# A minibinder against the STAS domain of a Desulfocurvibacter africanus protein

## The covered surface

The binder covered a mostly helical surface of its target, the sulfate transporter/antisigma-factor antagonist STAS from Desulfocurvibacter africanus. The surface was largely nonpolar, with polar side chains through its middle and charges at its edges.

Target sequence: MGNCEKVDDRLVLSGEFTIEHAADLKAFLAEAAAAGGPGLVDLTQVTRAGISLFQLLISFATTMEASGFDVRFTGLNEYLTSLAETAGVRDALAPHIAEGG

Starting binder, 86 residues: GSEYSEEEALEFIKKYITEEELKELVDGFDLLDFFDNGYSIYVITYNFVRKKLKKAGYPESMADEVVKLLEKLRKEKEEEEEEEEQ

Predicted structure:
């Protein structure tokens, strides 16, 4: 089961994020968007994901940036990177990946 | 009428899309109303389906019928869930 938490200026995701948990992630991201951030999403502790994770993250980041809030992802490991490539969303994610991190 | 039948799209799904992937794609339509920004679940679903079609040697234009079937499957699943709640 996945957990979403605001820690300082980061949104920290930990555990599993499949479609079965997408409603909770959607609600968390909607609250973050309404609060105007924070703009760094830390994926270091994500252990399992479905393509719905990327669908939600890309939609969140794109909308926030259109509203003037920069959103960056950090902590994409080999597992998440491989999943994004398999799902055909690597190019959609690339503009939001934090440099150096 | 289209270039491809629903039956052809279903056969492709059965052969090339795993059950776990199918659940993500079908139930992913629940996310269509999350931020109307042009990078919707619909766009991502098309990209995934096109990649699967290309790898399997199918025309990428078949994606229209495959995505249409995925939407239909979600709608049928919603109708079944509503009947169970009543």
């Amino acid at each position: 089961m996945g957990n979403c938490e605001k820690v300082d200026d980061r949104l920290v995701l930990s555990g599993e994020f499949t479609i079965e948990h997408a409603a909770d992630l959607k609600a968390f991201l909607a609250e973050a968007a309404a609060a105007g951030g924070p703009g760094l999403v830390d994926l270091t502790q994500v252990t399992r994901a479905g393509i719905s994770l990327f669908q939600l993250l890309i939609s969140f980041a794109t909308t926030m940036e259109a509203s003037g809030f920069d959103v960056r992802f950090t902590g994409l490991n080999e597992y998440l990177t491989s999943l994004a490539e398999t799902a055909g969303v690597r190019d959609a994610l690339a503009p939001h990946i934090a440099e150096g991190g | 009428g289209s270039e491809y039948s629903e039956e052809e799209a279903l056969e492709f799904i059965k052969k090339y899309i795993t059950e776990e992937e199918l659940k993500e794609l079908v139930d992913g339509f629940d996310l269509l109303d999350f931020f109307d920004n042009g990078y919707s679940i619909y766009v991502i679903t098309y990209n995934f389906v096109r990649k699967k079609l290309k790898k399997a040697g199918y025309p990428e234009s078949m994606a229209d019928e495959v995505v249409k079937l995925l939407e239909k499957l979600r709608k049928e699943k919603e109708e079944e869930e509503e009947e169970e709640e009543q």

The binder's second helix lay by target Ile19, Ile51 and Ser52. The following loop placed two phenylalanines against target residues running from Lys26 to Ala33 and from Leu56 to Thr63. The third helix crossed target Gln55 and Ile58 toward Ala87 and Val89.

All structures and outcomes were computed rather than measured, each effect being judged by comparing predicted interfaces. Every variant was made from, and compared with, the best design up to that point, here called the working design. Mutated residues always belong to the binder.

## Helix 2 and the aromatic contacts

The first variant combined p.Lys23Arg and p.Glu24Lys. Lys23 had rested against target Ile19 and Glu20, while Glu24 hydrogen-bonded to the target backbone at Ile19, Ile51 and Ser52, and to the Ser52 side chain. The result was a large predicted loss, with no reliable placement of the binder. A carboxylate can accept bonds from backbone NH groups and a lysine amine cannot, making position 24 the likelier cause.

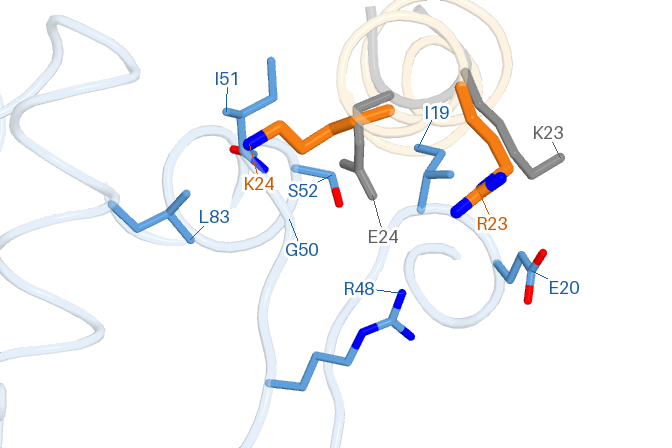
Mutations p.Glu24Lys and p.Lys23Arg laid onto the earlier pose near target Ile19, Glu20, Ile51 and Ser52, with old side chains gray, new ones orange and target residues blue. Only one of the repeated predictions is pictured each time, with dashes for its possible hydrogen bonds; some don't hold up in repeat predictions, and the text doesn't count them.

Next came p.Asp30Leu, p.Leu31Phe, p.Phe35Tyr and p.Tyr39Phe. Leu31 had contacted target Ala22 and Leu56, and Phe35 target Ala30, Ala33, Phe60 and Thr63; Asp30 only grazed target Lys26, and Tyr39 had no stable partner. A large predicted loss followed, and the pose became uncertain. Extra bulk at 31 or a hydroxyl at 35 may have fitted the nonpolar surface poorly.

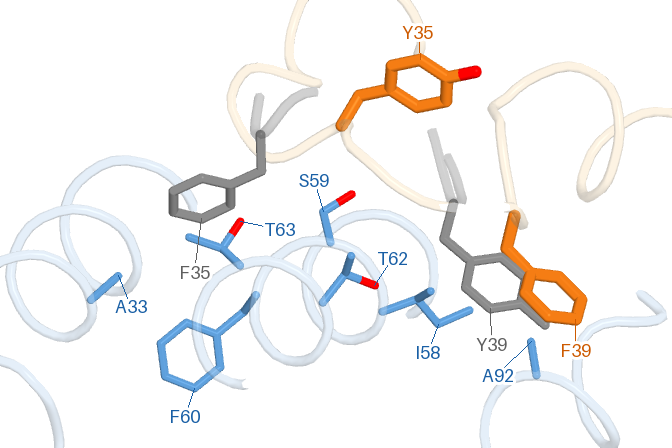
Mutations p.Phe35Tyr and p.Tyr39Phe near target Ala33, Ser59, Phe60 and Thr63.

Another variant joined p.Lys23Glu, p.Asp33Val, p.Ile44Leu and p.Phe48Leu. Besides the Lys23 contacts, these involved the salt bridge from Asp33 to target Lys26, the packing of Ile44 against target Gln55, Ile58 and Val89, and that of Phe48 against target Ala87. The predicted loss was large, leaving no dependable pose. Removing a salt bridge and placing an acid beside target Glu20 could both have contributed, as could the reshaped hydrophobic side chains.

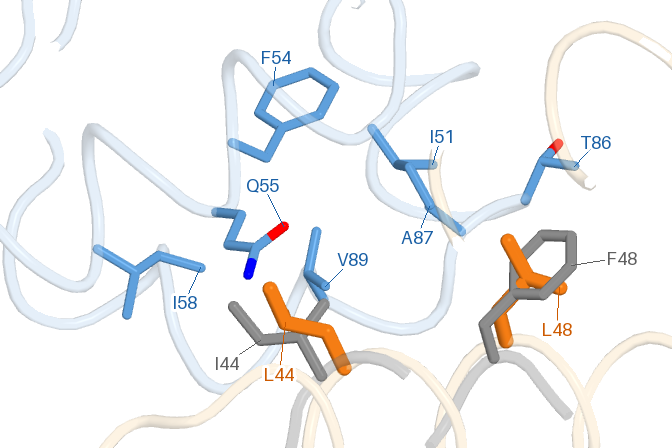
Mutations p.Ile44Leu and p.Phe48Leu near target Gln55, Ile58, Ala87 and Val89.

The pair p.Asn47Gln and p.Phe48Glu altered one residue that brushed target Gly88 and another that covered target Ala87. It produced a large predicted loss, and the binder could not be positioned with confidence. A charge is costly to bury against a methyl group, which may have counted against Glu48.

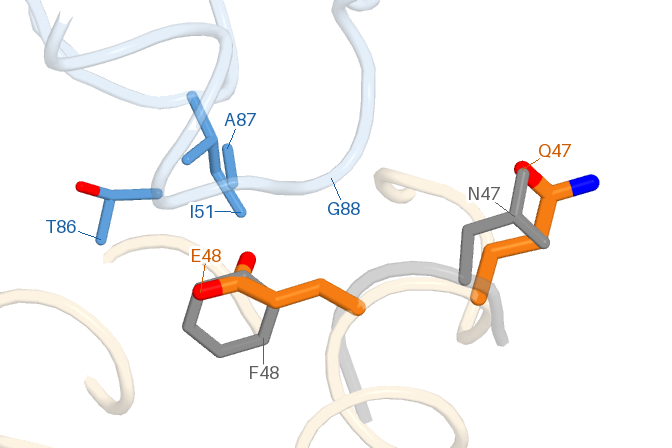
Mutations p.Phe48Glu and p.Asn47Gln laid onto the earlier pose near target Ile51, Ala87 and Gly88.

With p.Phe35Tyr and p.Phe48Met, the rings beside target Phe60 and Ala87, respectively, were changed together. This gave a predicted loss, less severe than the preceding ones, though the pose was again unresolved. Both replacements retained much hydrophobic character, so ring shape or the absence of a hydroxyl may have mattered.

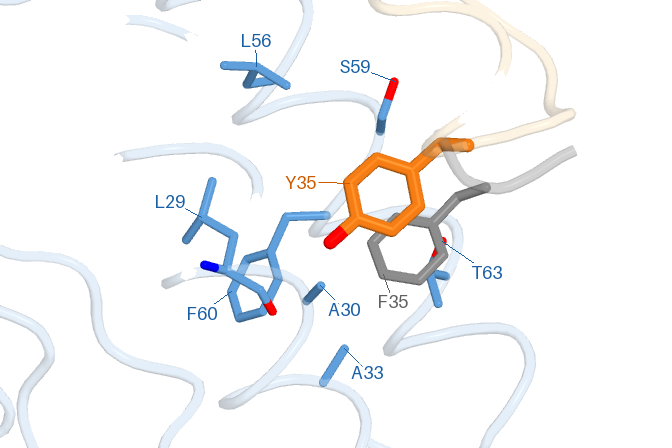
Mutation p.Phe35Tyr among target Ala30, Ala33, Phe60 and Thr63.

The following variant carried p.Glu20Tyr, p.Leu31Ala, p.Phe34Arg and p.Phe48Ile. Binder Glu20 had formed a salt bridge with target Arg48, and Phe34 had lain among target Lys26, Leu29, Leu56 and Ser59; Leu31 and Phe48 met target Leu56 and Ala87, respectively. The outcome was a large predicted loss without a trustworthy pose. Plausibly, too much nonpolar contact was removed, and Arg34 also brought positive charge toward target Lys26.

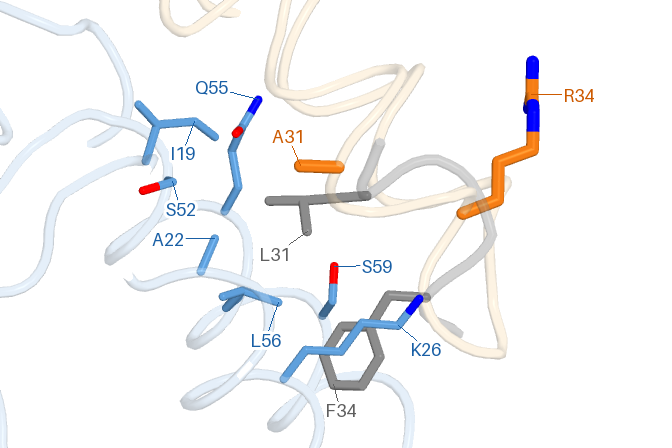
Mutations p.Phe34Arg and p.Leu31Ala near target Ala22, Lys26, Leu56 and Ser59.

Mutations p.Asp30Glu, p.Phe35Glu, p.Asn37Gln and p.Ile44Ala were then combined. Asp30 had been marginal and Asn37 had bonded to the backbone of target Ser59, while Phe35 and Ile44 covered the patches around target Phe60 and Val89. A large predicted loss resulted, with the binder's position unsettled. Charging one hydrophobic contact and truncating another offered the simplest explanation.

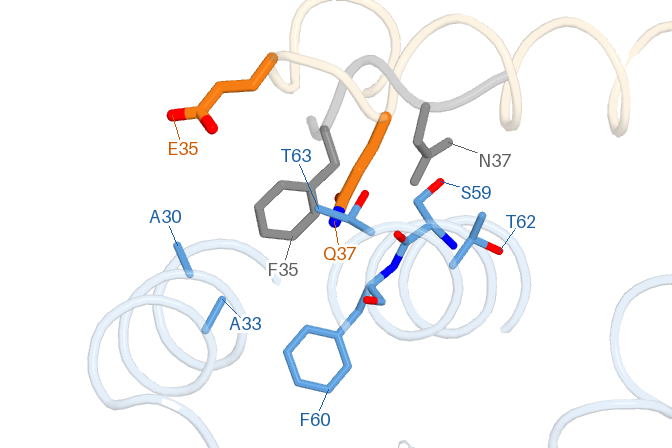
Mutations p.Asn37Gln and p.Phe35Glu laid onto the earlier pose near target Ala30, Ser59, Phe60 and Thr63.

## The region around target Gln55 and Ser59

In the variant with p.Gly28Ile and p.Ser40Ala, Gly28 had scarcely reached target Ile19 and Gln55, and Ser40 had only skimmed target Ser59. The pair brought a predicted gain and entered the working design. Ile28 now packed against target Ile19, Ser52 and Gln55, Ala40 met target Ser59, and the backbone of binder Ile41 bonded to target Gln55. Isoleucine probably filled space that glycine left empty, and both replacements suit a helix better than the originals, but their shares could not be separated.

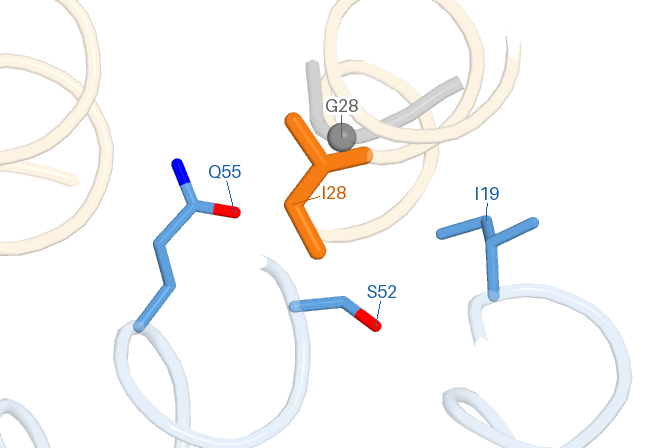
Mutation p.Gly28Ile beside target Ile19, Ser52 and Gln55.

Mutations p.Thr45Ser and p.Glu80Ala changed a residue hydrogen-bonded to target Gln55 and one with no lasting target contact. Together they caused a predicted loss. Ser45 kept the bond and Ala80 remained uninvolved. Elsewhere, binder Glu24 left target Thr18, while new contacts included a salt bridge from binder Lys23 to target Glu20. These shifts did not explain the result.

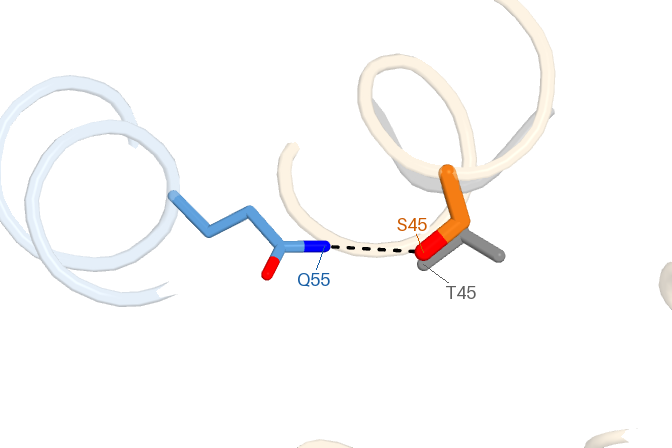
Mutation p.Thr45Ser beside target Gln55.

When p.Thr45Ser was paired with p.Asp36Met, the bond to target Gln55 was again involved, along with the light contact of Asp36 with target Ser59 and Thr63. This too was a predicted loss. Ser45 retained its bond, Met36 merely grazed target Thr63, and binder Phe35 added contacts with target Leu29 and Ala30. Methionine seemed to find little to bury itself against, but the cause remained unclear.

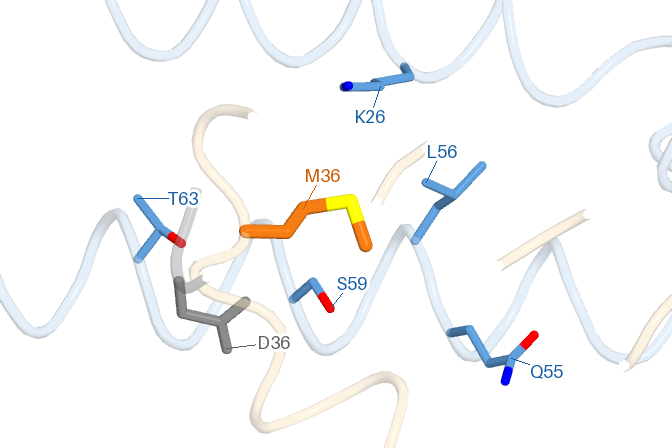
Mutation p.Asp36Met near target Lys26, Leu56, Ser59 and Thr63.

The next pair was p.Glu21Arg and p.Ile28Phe. Glu21 had hardly touched target Ile51, whereas Ile28 sat among target Ile19, Ser52 and Gln55. The variant showed a large predicted loss and no credible pose. A rigid ring may have overfilled the space that accommodated isoleucine, although the charge reversal could also have contributed.

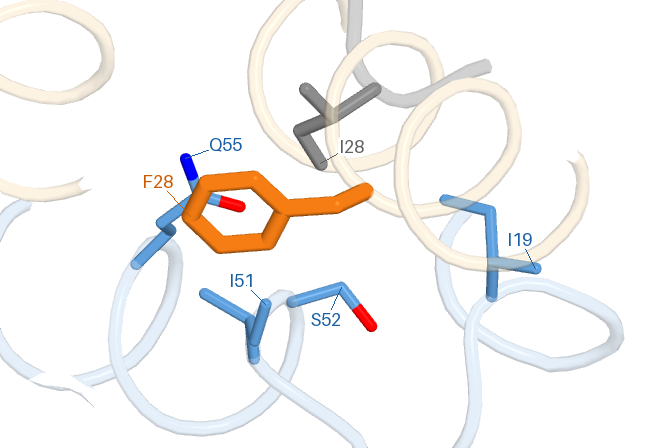
Mutation p.Ile28Phe laid onto the earlier pose near target Ile19, Ile51, Ser52 and Gln55.

Mutation p.Asp36Met, at the edge of target Ser59 and Thr63, returned with p.Leu70Ala, at a helix 4 position lacking steady target contact. The prediction was essentially unchanged, and neither was kept. Met36 now lay against target Lys26 and Leu56, while binder Ile28 exchanged target Ser52 and Gln55 for Leu56. Contacts gained and surrendered may have balanced.

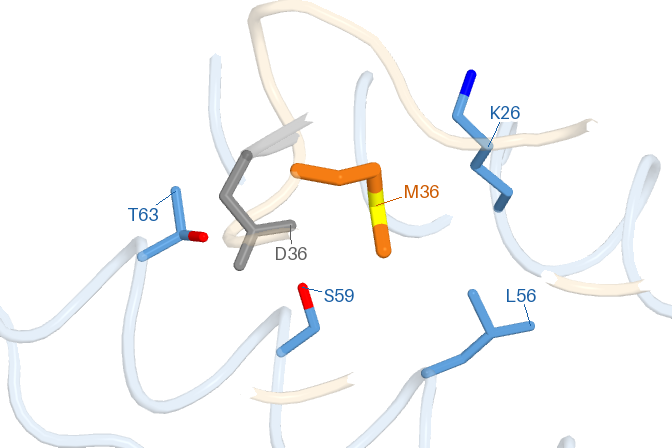
Mutation p.Asp36Met near target Lys26, Leu56, Ser59 and Thr63, with the old binder laid onto the new pose.

A further variant combined p.Leu32Glu, where the leucine had no regular partner, with p.Ile44Val, where the isoleucine met target Gln55, Ile58 and Val89. Its predicted effect was about neutral, so the working design stood. Val44 no longer reached target Ile58, and the backbone of Glu32 bonded to target Lys26. Binder Phe35 gained contacts as Phe34 lost one. A slightly smaller branched side chain thus appeared tolerable at 44, at least in this combination.

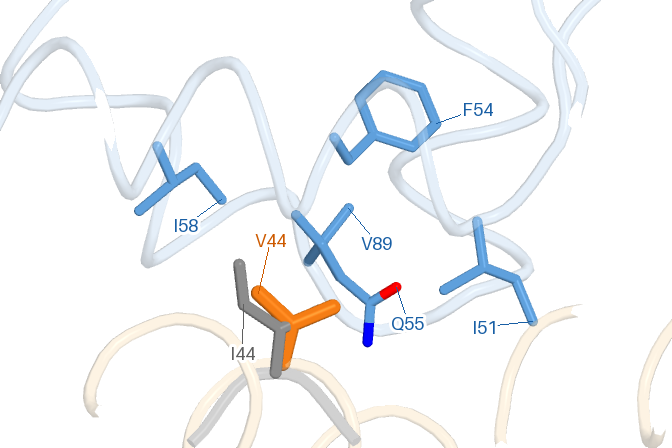
Mutation p.Ile44Val near target Gln55, Ile58 and Val89.

## Helix 2 beside target Ile19

Mutations p.Glu20Arg, p.Ile28Val, p.Leu31Ser and p.Asp33Asn were introduced together. Binder Glu20 and Asp33 had paired with target Arg48 and Lys26, Ile28 had adjoined target Ile19, and Leu31 had contacted target Ala22 and Lys26. They led to a large predicted loss, with no well-defined complex. Both acidic partners were gone, one replaced by a like charge facing target Arg48, and reduced packing probably compounded the effect.

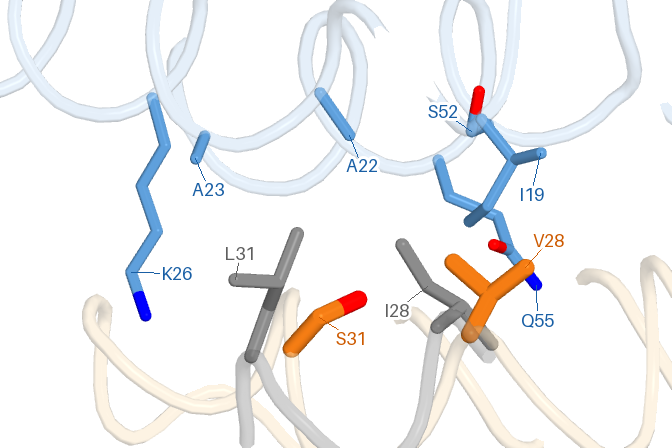
Mutations p.Ile28Val and p.Leu31Ser near target Ile19, Ala22, Lys26 and Gln55.

The variant with p.Glu24Gly and p.Asn47Gln changed the glutamate bonded to target Ile19, Ile51 and Ser52, and an asparagine just reaching target Ala87 and Gly88. The predicted loss was large and the pose indeterminate. Glycine offers no side chain for those bonds and tends to destabilize helices. As with the earlier lysine, this pointed to the carboxylate, though p.Asn47Gln was never tested alone.

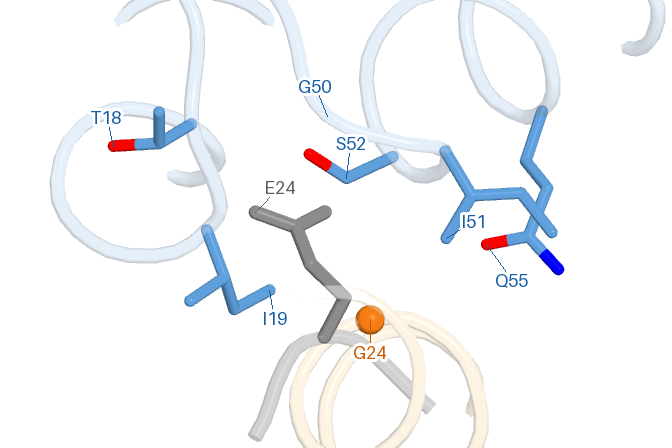
Mutation p.Glu24Gly near target Thr18, Ile19, Gly50, Ile51 and Ser52.

Mutation p.Lys23Arg was next paired with p.Lys55Glu. Lys23 had leaned on target Ile19 and Glu20, and binder Lys55 had no persistent contact. A predicted gain followed, and both were carried forward. Arg23 kept the contact with target Ile19 and formed a salt bridge with target Glu20, while Glu55 stayed out of the interface. The broad guanidinium group may have reached the acid more readily, although an indirect effect of Glu55 was possible. This also strengthened the case against p.Glu24Lys in the first variant.

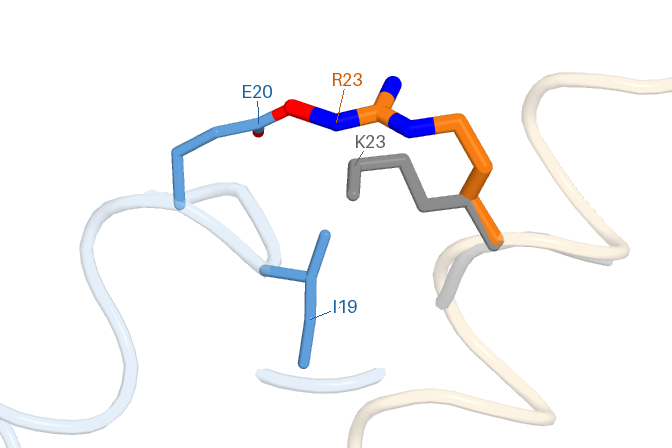
Mutation p.Lys23Arg beside target Ile19 and Glu20.

## Helix 3 and positions outside the interface

Mutations p.Ile41Phe and p.Asn47Leu replaced a residue that packed against target Gln55 and bonded to it through the backbone, and another at the fringe of target Ala87 and Gly88. The pair registered a predicted loss. Phe41 kept the packing but not the bond, and Leu47 made only glancing contacts. Despite some new contacts elsewhere, binder Glu20 lost its salt bridge to target Arg48, and binder Asp36 its bond to target Ser59. The larger ring may have displaced the binder.

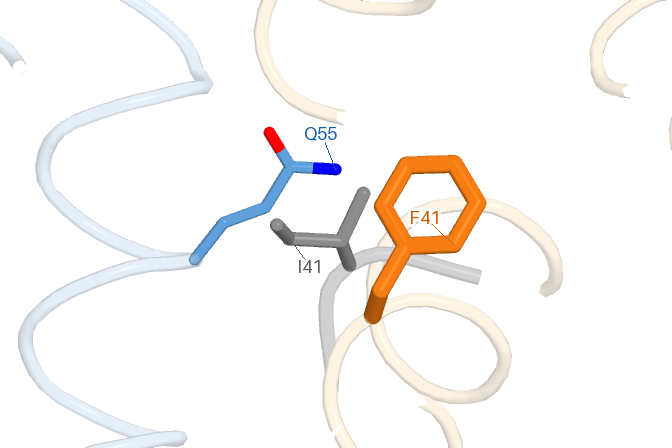
Mutation p.Ile41Phe beside target Gln55.

Neither residue changed by p.Tyr16His and p.Arg74Asn, in helices 1 and 4, had touched the target consistently. The variant suffered a large predicted loss. The new residues were equally remote, yet binder Asp36 and Ile41 lost their bonds to target Ser59 and Gln55. Direct contacts could not account for this; a disturbance of the binder's own fold was one possibility.

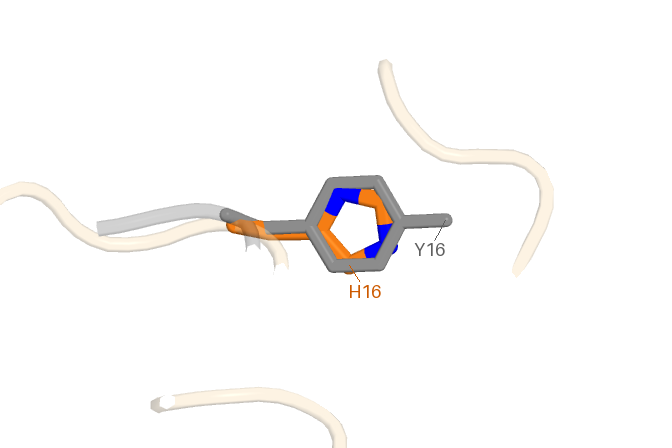
Mutation p.Tyr16His, with no target residue close enough to be drawn.

Mutations p.Val43Lys, p.Thr45Ser, p.Asn47Leu and p.Glu80Ala were then made together. Val43 and Glu80 had no steady partners, Thr45 bonded to target Gln55, and Asn47 brushed target Ala87 and Gly88. The combination yielded a predicted gain and became the working design. Ser45 preserved the bond, Leu47 lightly reached target Ala87, Gly88, Val89 and Ala92, and Lys43 and Ala80 made no stable contact. Binder Lys51 gained a bond to the backbone of target Glu85, while Ile41 lost its packing against target Gln55. The contacts did not explain the gain. Three of these mutations had appeared in predicted losses, so either p.Val43Lys or the context may have mattered.

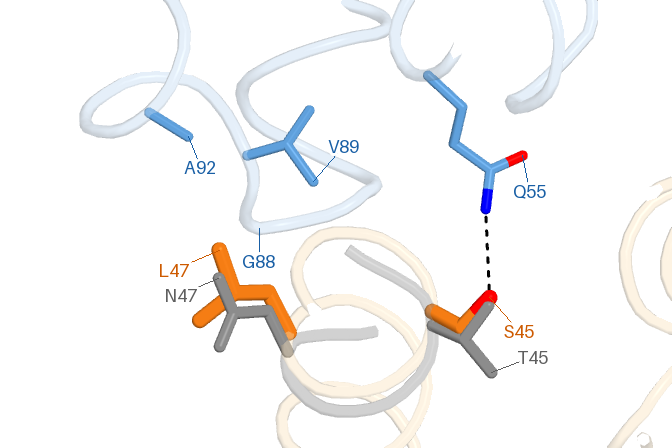
Mutations p.Asn47Leu and p.Thr45Ser near target Gln55, Gly88, Val89 and Ala92.

## The complete interface

This last working design was the best overall, with a confidently modelled interface and a large predicted gain over the start. It carried p.Lys23Arg, p.Gly28Ile, p.Ser40Ala, p.Val43Lys, p.Thr45Ser, p.Asn47Leu, p.Lys55Glu and p.Glu80Ala.

Final sequence: GSEYSEEEALEFIKKYITEEELRELVDIFDLLDFFDNGYAIYKISYLFVRKKLKEAGYPESMADEVVKLLEKLRKEKEEAEEEEEQ

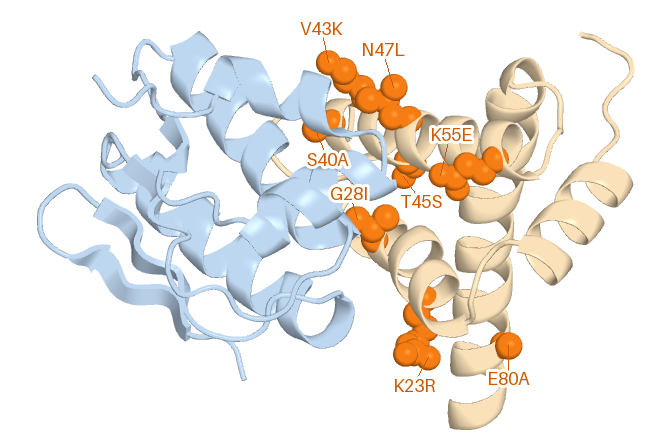
The final complex, with the target pale blue, the binder pale orange and side chains that differ from the start as orange spheres.

Because no mutation was tested alone, the preferences remained inferences. The predictions favored glutamate at binder position 24, bonded to the target backbone at Ile19, Ile51 and Ser52. At the edges they favored complementary charges: acids at binder 20 and 33 for target Arg48 and Lys26, and arginine at binder 23 for target Glu20.

Across the nonpolar surface, the favored binder residues were isoleucine at 28 against target Ile19, leucine at 31 against target Leu56, and phenylalanines at 34, 35 and 48 against target Leu29, Phe60 and Ala87, respectively. Helix 3 was best served by a small residue at 40 beside target Ser59, a branched one at 44 beside target Val89, and a hydroxyl at 45 for target Gln55.

The predictions argued against removing the carboxylate at binder 24, putting charges in place of the three phenylalanines, setting like charges against the target's edges, and introducing aromatic bulk at binder 28 or 41. They also cautioned against assuming that positions away from the interface, such as binder 16 and 74, could be changed freely.